Designing a minibinder for isopentenyl phosphate kinase

A lysine on a strand of isopentenyl phosphate kinase offers a positive charge beside a glycine-rich stretch of chain. This site, on the enzyme from Nostocales, is the target of a 75-residue minibinder. Every structure described here is a computer model of the two proteins together, and every outcome is predicted from those models, not measured.

Target sequence: MLELVLIKLGGSLITDKNQPYTARLETMQHLVEEISLVRQQNPSLKMIIGNGAGSFGHQSAHKYNTINGVVCDAEKLGFCLVHQDVLDLNVLLAKYFLQAGLPVVSLPPLTMAITHNKKLLKADFSVIENCLQSGLMPLVFGDVVFDKAIGGTILSTDTLLAELAKYFHSQGNYQVRLINAGNYPGVYDQNRQVIPHITPANYSQIKAVIGKSASVDVTGGMIQKVEEFLAISRLGIDCWIIDGNISGNLVKAVLGQPTLGTVIRAF

Starting binder sequence: MFSVSIYDVTDLDDLEYFELDVVRLLRDGDKEALDEIYEEAKDDKLFKGIFKLAVKITADEDGETDLVEYFLKKV

Modelled complex:
Amino acid sequence: MLELVLIKLGGSLITDKNQPYTARLETMQHLVEEISLVRQQNPSLKMIIGNGAGSFGHQSAHKYNTINGVVCDAEKLGFCLVHQDVLDLNVLLAKYFLQAGLPVVSLPPLTMAITHNKKLLKADFSVIENCLQSGLMPLVFGDVVFDKAIGGTILSTDTLLAELAKYFHSQGNYQVRLINAGNYPGVYDQNRQVIPHITPANYSQIKAVIGKSASVDVTGGMIQKVEEFLAISRLGIDCWIIDGNISGNLVKAVLGQPTLGTVIRAF
Amino acid sequence: MFSVSIYDVTDLDDLEYFELDVVRLLRDGDKEALDEIYEEAKDDKLFKGIFKLAVKITADEDGETDLVEYFLKKV
């Protein structure tokens, strides 16, 4: 069984959230170098990379209200402008990968997925499958998508990578893992210490602790992220939450080695 | 108990987490947290719109509980 690792490079990791349209170029270079090291150490490992939008898509999506529907002509133009913004970041990141000799292929979710009321209705992942079979690295991102109920919306990088992980797991040919690389060291307890392991067995106690310390969680949606990863882990797909700024941390996580961070695992 | 201020939501991916958090709070019946979020969101077109869609999606998927009906009238 081949290993497949899906890696999210968070938008707050690769962009400056305080400055619109501002990539963190040194961070991009660092992350690309770590992924290059992974391929050197394990050439048979299959990888899908997904990047967050960060400061590249937020202003247009806010201006045109894109997540809430795409009906009028102004919103249709907004849909196109949001797509261009997230594509610009993805293309810049792809350039760093290609300059390092890593064979990424940018694959916009706009061309492969359709939602209904913001839920994935259908997707065609056949091009992603062909990339992996050809020894290429799919590079995906949070994008606008057409929606059967509201015209259009946004499909997040997190939702797309979760769906891809479940898809490839269900085929039975891959042992799948999911890595979330962001700006924070993991899931914090009430003493602001990183919780190294979350399982179905210990989650109810951890949820009570996270709830008491929620005022220090600036990433938003940490409970939602942990519960999504727990649901995925019950399928046998282990999930990592790590700080991507720490040198060597991404390499270790992708190789399945002990890392600084939180591992969410059912078994 | 746990809520997200709209002023911390500055990434496209975080917009989805804000929506999911509203859906979670509706399902959990946490009116106090929802009232706090709505007070922040009601004067911002984007976040009021996300809140409104979260209420409608919850109504469509789970039915119109008392709490869902309460916020349907507000939005």

In the starting model, the binder's first helix lies across the site. Its Asp13 forms a salt bridge with that lysine, target Lys8, and its Glu16 and Tyr17 hydrogen-bond to target Ser156 and Asp158, respectively. The third helix runs past target His62, Ile67 and Asn68. Each mutant carries one or more swaps in the binder and is compared with the current lead, the best design up to that point.

1. Glu19His changes a first-helix residue that rests against target Lys118 and forms a salt bridge with it. The mutant is a better predicted binder than the starting design and becomes the current lead. His19 keeps the contact without the charge pairing, while binder Glu16 gains a hydrogen bond to the backbone of target Ser156. Binder Arg24 also comes near the like charge of target Lys207. These mixed changes do not clearly explain the gain, but they suggest that the salt bridge is dispensable.

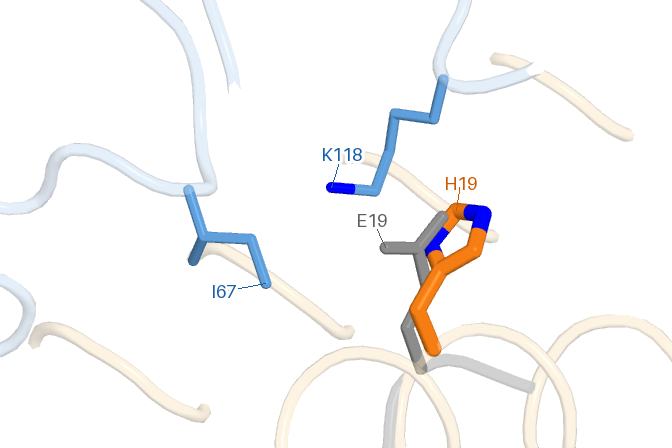
Glu19His beside target Ile67 and Lys118, with the old side chain in gray, the new one in orange and target residues in blue. Throughout, dashed lines are the polar contacts of just the one model drawn; only those that persist from model to model count as bonds in the text.

2. Leu12Phe alters a residue early in the first helix, where leucine touches target Ala53, Gly57 and Ile154. The swap is predicted to strengthen binding greatly and is carried forward. Phenylalanine keeps those neighbors and also reaches target Ala61, Val86, Gly142, Asp143 and Ser156. Glycine and alanine leave room along a pocket wall, and valine and isoleucine supply nonpolar surface. The broad aromatic ring probably fills a hollow that leucine only partly occupies.

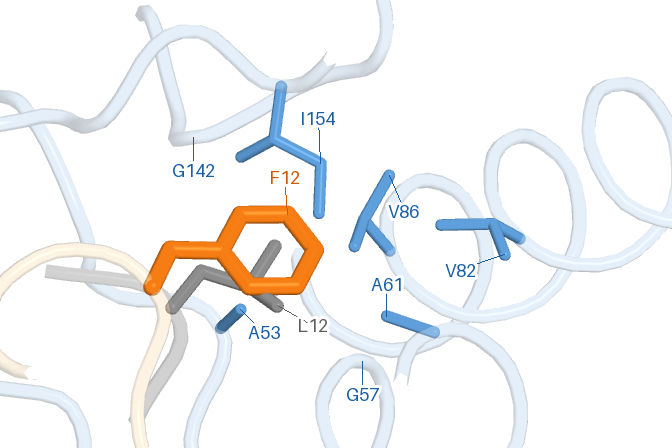
Leu12Phe among target Ala53, Gly57, Ala61, Val82, Val86, Gly142 and Ile154.

3. Leu46Met/Leu53His changes two residues of the third helix. Leu46 contacts target His62 and Asn65 and makes a backbone hydrogen bond to Asn68, while Leu53 lies against target Asn68, Lys118 and Ile150. Together the swaps are expected to enhance affinity, and both enter the current lead. Met46 retains the His62 contact and the backbone bond but trades Asn65 for Ile67, and His53 settles against target Asn117 and Lys118. Farther away, binder Asp8 and Asp11 gain salt bridges to target Lys17 and Lys8, respectively, and binder Asp13 bonds to the backbone of target Thr157. Binder His19 loses its contact with Lys118. Flexible methionine may fit the nonpolar Ile67 well, and histidine may suit its polar surroundings, but neither swap can be credited separately.

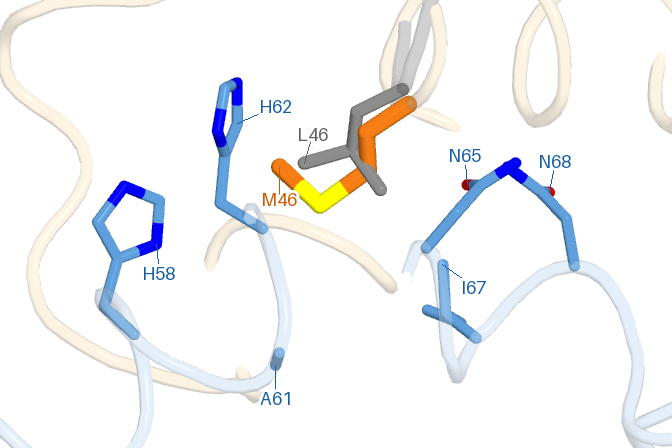
Leu46Met near target His58, Ala61, His62, Asn65, Ile67 and Asn68.

4. Gly49Ser adds a small side chain to the third helix, where glycine only grazes target Asn68. This mutant is a poorer predicted binder and is set aside. Serine presses against Asn68, and binder His53 gains a hydrogen bond to target Lys118, but the Asp8 salt bridge and the bond from Asp13 to target Thr157 disappear. The helix may need to approach so closely here that even serine disturbs its seating.

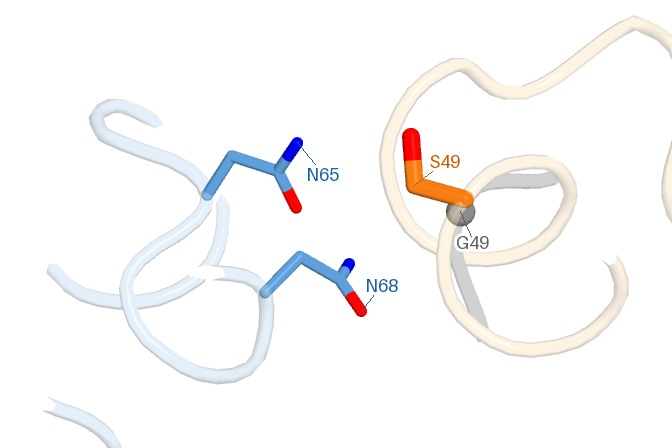
Gly49Ser next to target Asn65 and Asn68.

5. Ile6Asp puts a charge in the binder's opening loop, at a residue with no lasting target contact. Predicted binding weakens, so Ile6 stays. Asp6 makes a backbone-to-backbone hydrogen bond with target Gly220, and binder Thr10 meets target His58. However, binder Asp11 loses its salt bridge to target Lys8, its bond to the Gly11 backbone and its contact with Gly52. The loop apparently rearranges at the expense of a more useful anchor.

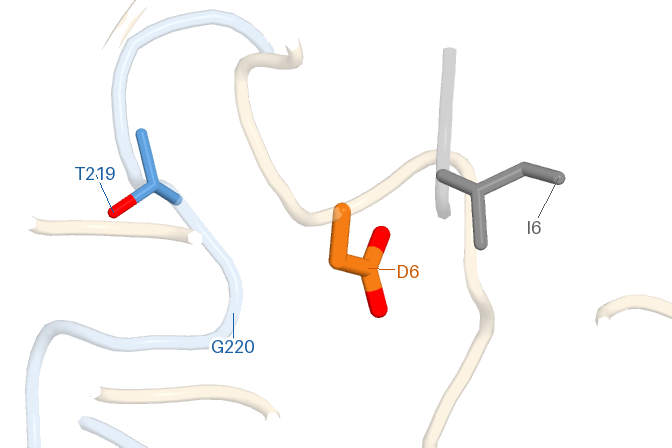
Ile6Asp near target Thr219 and Gly220, with the old binder laid onto the new pose.

6. Ser5Asp introduces the same charge one position earlier, where serine also has no regular partner on the target. Expected affinity is about the same, and the current lead stands. Asp5 merely brushes target Asp217. The bond from binder Asp13 to target Thr157 is lost again, which suggests that its loss alone need not be costly.

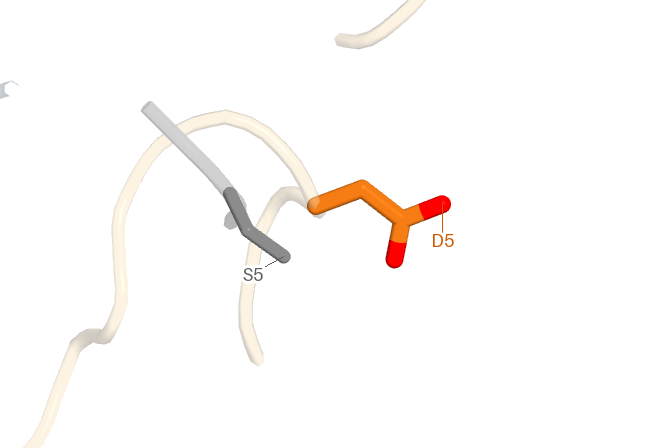
Ser5Asp, with no target residue near enough to be drawn.

7. Ile50Thr replaces a third-helix residue that leans on target Ile67 and makes a backbone hydrogen bond to Asn68. The swap is expected to reduce affinity and is not kept. Threonine preserves the backbone bond and adds another hydrogen bond to Asn68, but gives up Ile67. Binder His53 gains hydrogen bonds to target Asn117 and Lys118, while the Asp13 bond to target Thr157 drops out. The likely lesson is that polar bonds, which compete with water, do not repay the lost hydrophobic contact.

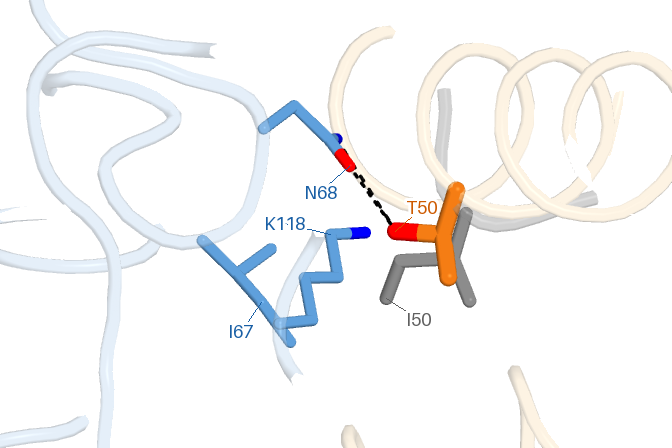
Ile50Thr beside target Ile67, Asn68 and Lys118.

8. Arg24Lys/Gly49Ser combines a swap in the first helix, where arginine lightly touches target Gln224, with the serine swap at the glycine facing target Asn68. The pair is predicted to weaken binding greatly, and both are discarded. Ser49 again presses on Asn68, Lys24 lies near the positive target Lys207, and binder Val9 loses contact with target His58. Because Gly49Ser alone costs less, Lys24 probably adds to the penalty in this combination. Repulsion may contribute, although Arg24 also approaches Lys207 in the first mutant, which fares well.

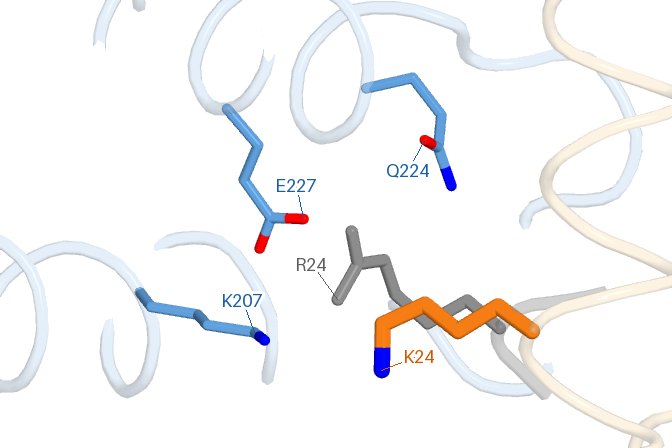
Arg24Lys near target Lys207, Gln224 and Glu227.

9. Leu25Ile shifts the branch point of a first-helix side chain that makes no consistent contact with the target. The mutant is an equivalent predicted binder, and Leu25 remains. Isoleucine likewise finds no partner, so the interface probably has little way to distinguish the two.

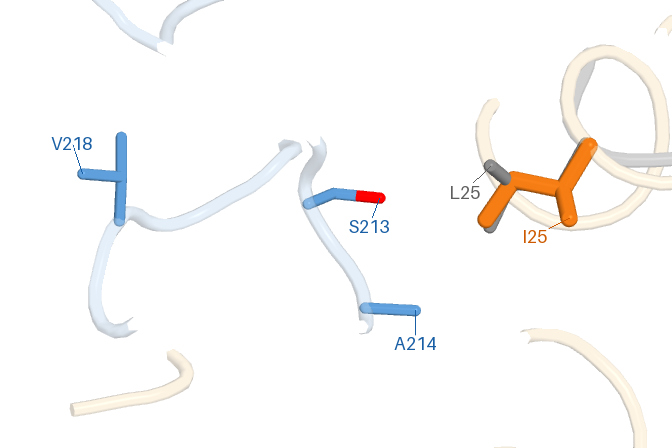
Leu25Ile with target Ser213, Ala214 and Val218.

10. Phe2Ile removes an aromatic ring near the binder's amino terminus, where it skims target Val216. Predicted affinity hardly changes, and the swap is not adopted. Ile2 has no stable contact, and the salt bridge from binder Asp8 to target Lys17 is lost. Neither the ring's light touch nor that bridge appears essential.

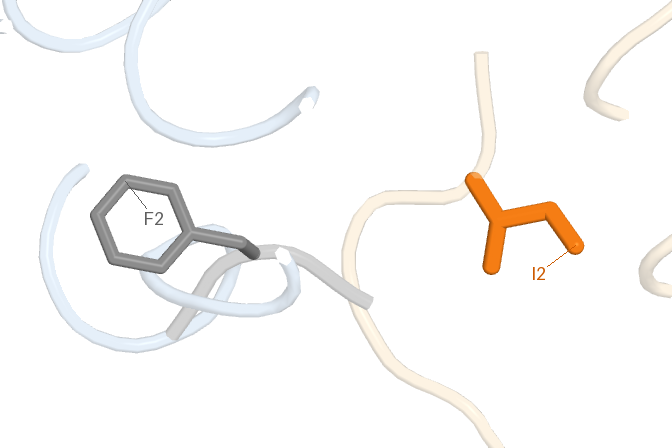
Phe2Ile, with the old binder laid onto the new pose and no target residue near enough to be drawn.

11. Asp30Tyr changes a loop residue that does not engage the target. The result is neither a better nor a poorer predicted binder, so the current lead is retained. Tyrosine also stays clear of the target, and binder Asp8, Val9 and Thr10 shed some contacts. A large ring seems to offer nothing without a surface to lie against.

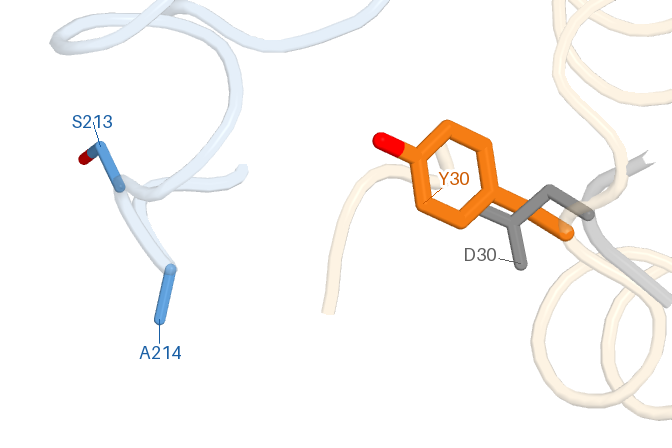
Asp30Tyr with target Ser213 and Ala214.

12. Asp21His replaces a first-helix residue that touches target Gln224 and hydrogen-bonds to it. Binding is predicted to stay much as it is, and Asp21 is kept. Histidine makes only glancing contact with target Gly220 and Gln224. The original hydrogen bond is probably worth little more than bonds to water.

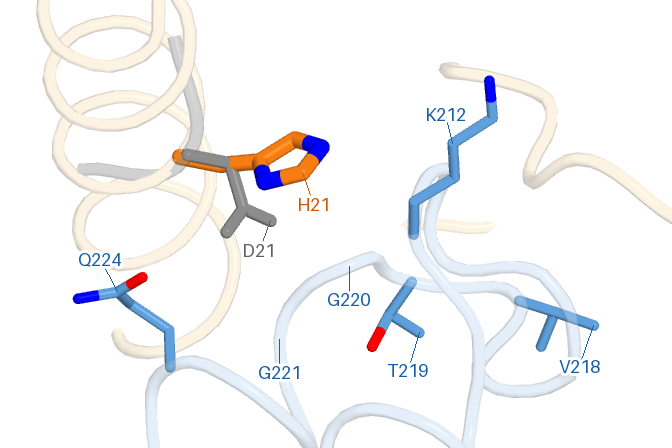
Asp21His near target Gly220, Gly221 and Gln224.

13. Val9Ile lengthens a side chain in the opening loop that rests on target His58. Expected affinity holds level, and the swap goes no further. Ile9 meets His58 through a backbone hydrogen bond instead, apparently an even exchange.

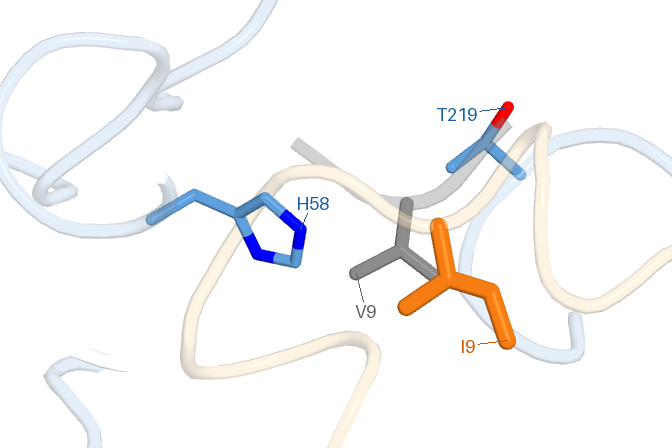
Val9Ile beside target His58 and Thr219.

14. Phe2Ile/Thr10Asn again replaces the ring that skims target Val216, along with a loop threonine that contacts target Lys17 and bonds backbone to backbone with Gly54. The mutant roughly matches the current lead in predicted binding and does not replace it. Ile2 stays off the target, while Asn10 keeps threonine's interactions and adds a contact with target Ser12. Since a main-chain bond needs no particular side chain, either small polar residue seems to serve.

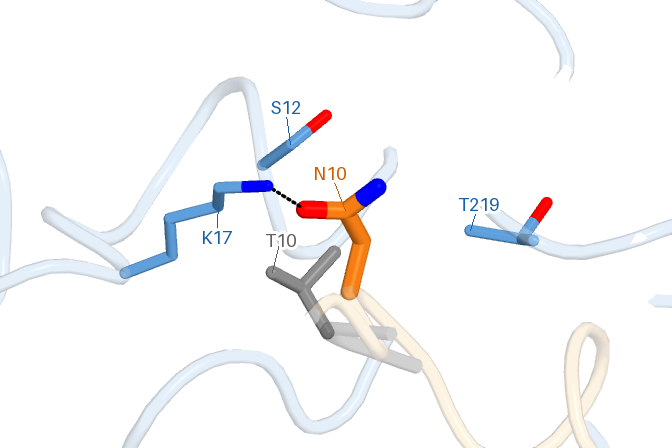
Thr10Asn near target Ser12, Lys17 and Thr219.

The best design overall is the third mutant, which carries Leu12Phe/Glu19His/Leu46Met/Leu53His. It is a far better predicted binder than the starting design, and its interface is modeled with confidence.

Final binder sequence: MFSVSIYDVTDFDDLEYFHLDVVRLLRDGDKEALDEIYEEAKDDKMFKGIFKHAVKITADEDGETDLVEYFLKKV

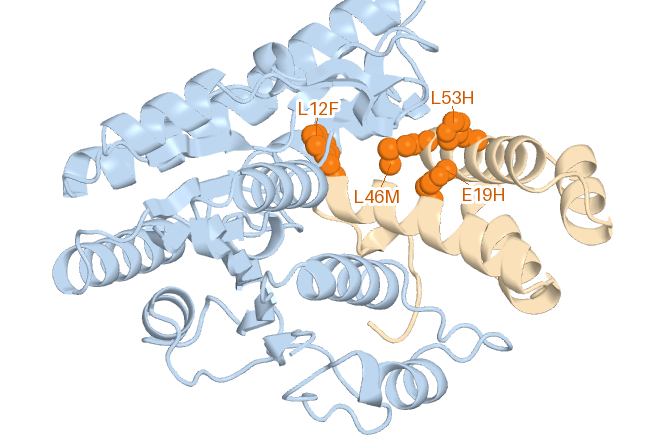
The final complex, with the target in pale blue, the binder in pale orange and the side chains that differ from the start as orange spheres.

For this target, the predictions favor above all a large aromatic side chain at binder position 12, in the pocket lined by target Ala53, Gly57, Ala61, Val86 and Ile154. Next to it, binder Asp11 and Asp13 pair with target Lys8, while binder Glu16 and Tyr17 hydrogen-bond to target Ser156, Thr159 and Asp158. These four residues are never swapped, so their importance is inferred from their contacts. Histidine is preferred to glutamate at binder position 19.

On the third helix, the models favor a hydrophobic residue at position 50 against target Ile67, glycine at 49 opposite target Asn68, and Met46 with His53 as a pair. Binder positions 2, 5, 9, 10, 21, 25 and 30 tolerate the swaps tried but show no predicted gain. The changes to avoid are aspartate at 6, threonine at 50 and serine at 49, especially together with lysine at 24.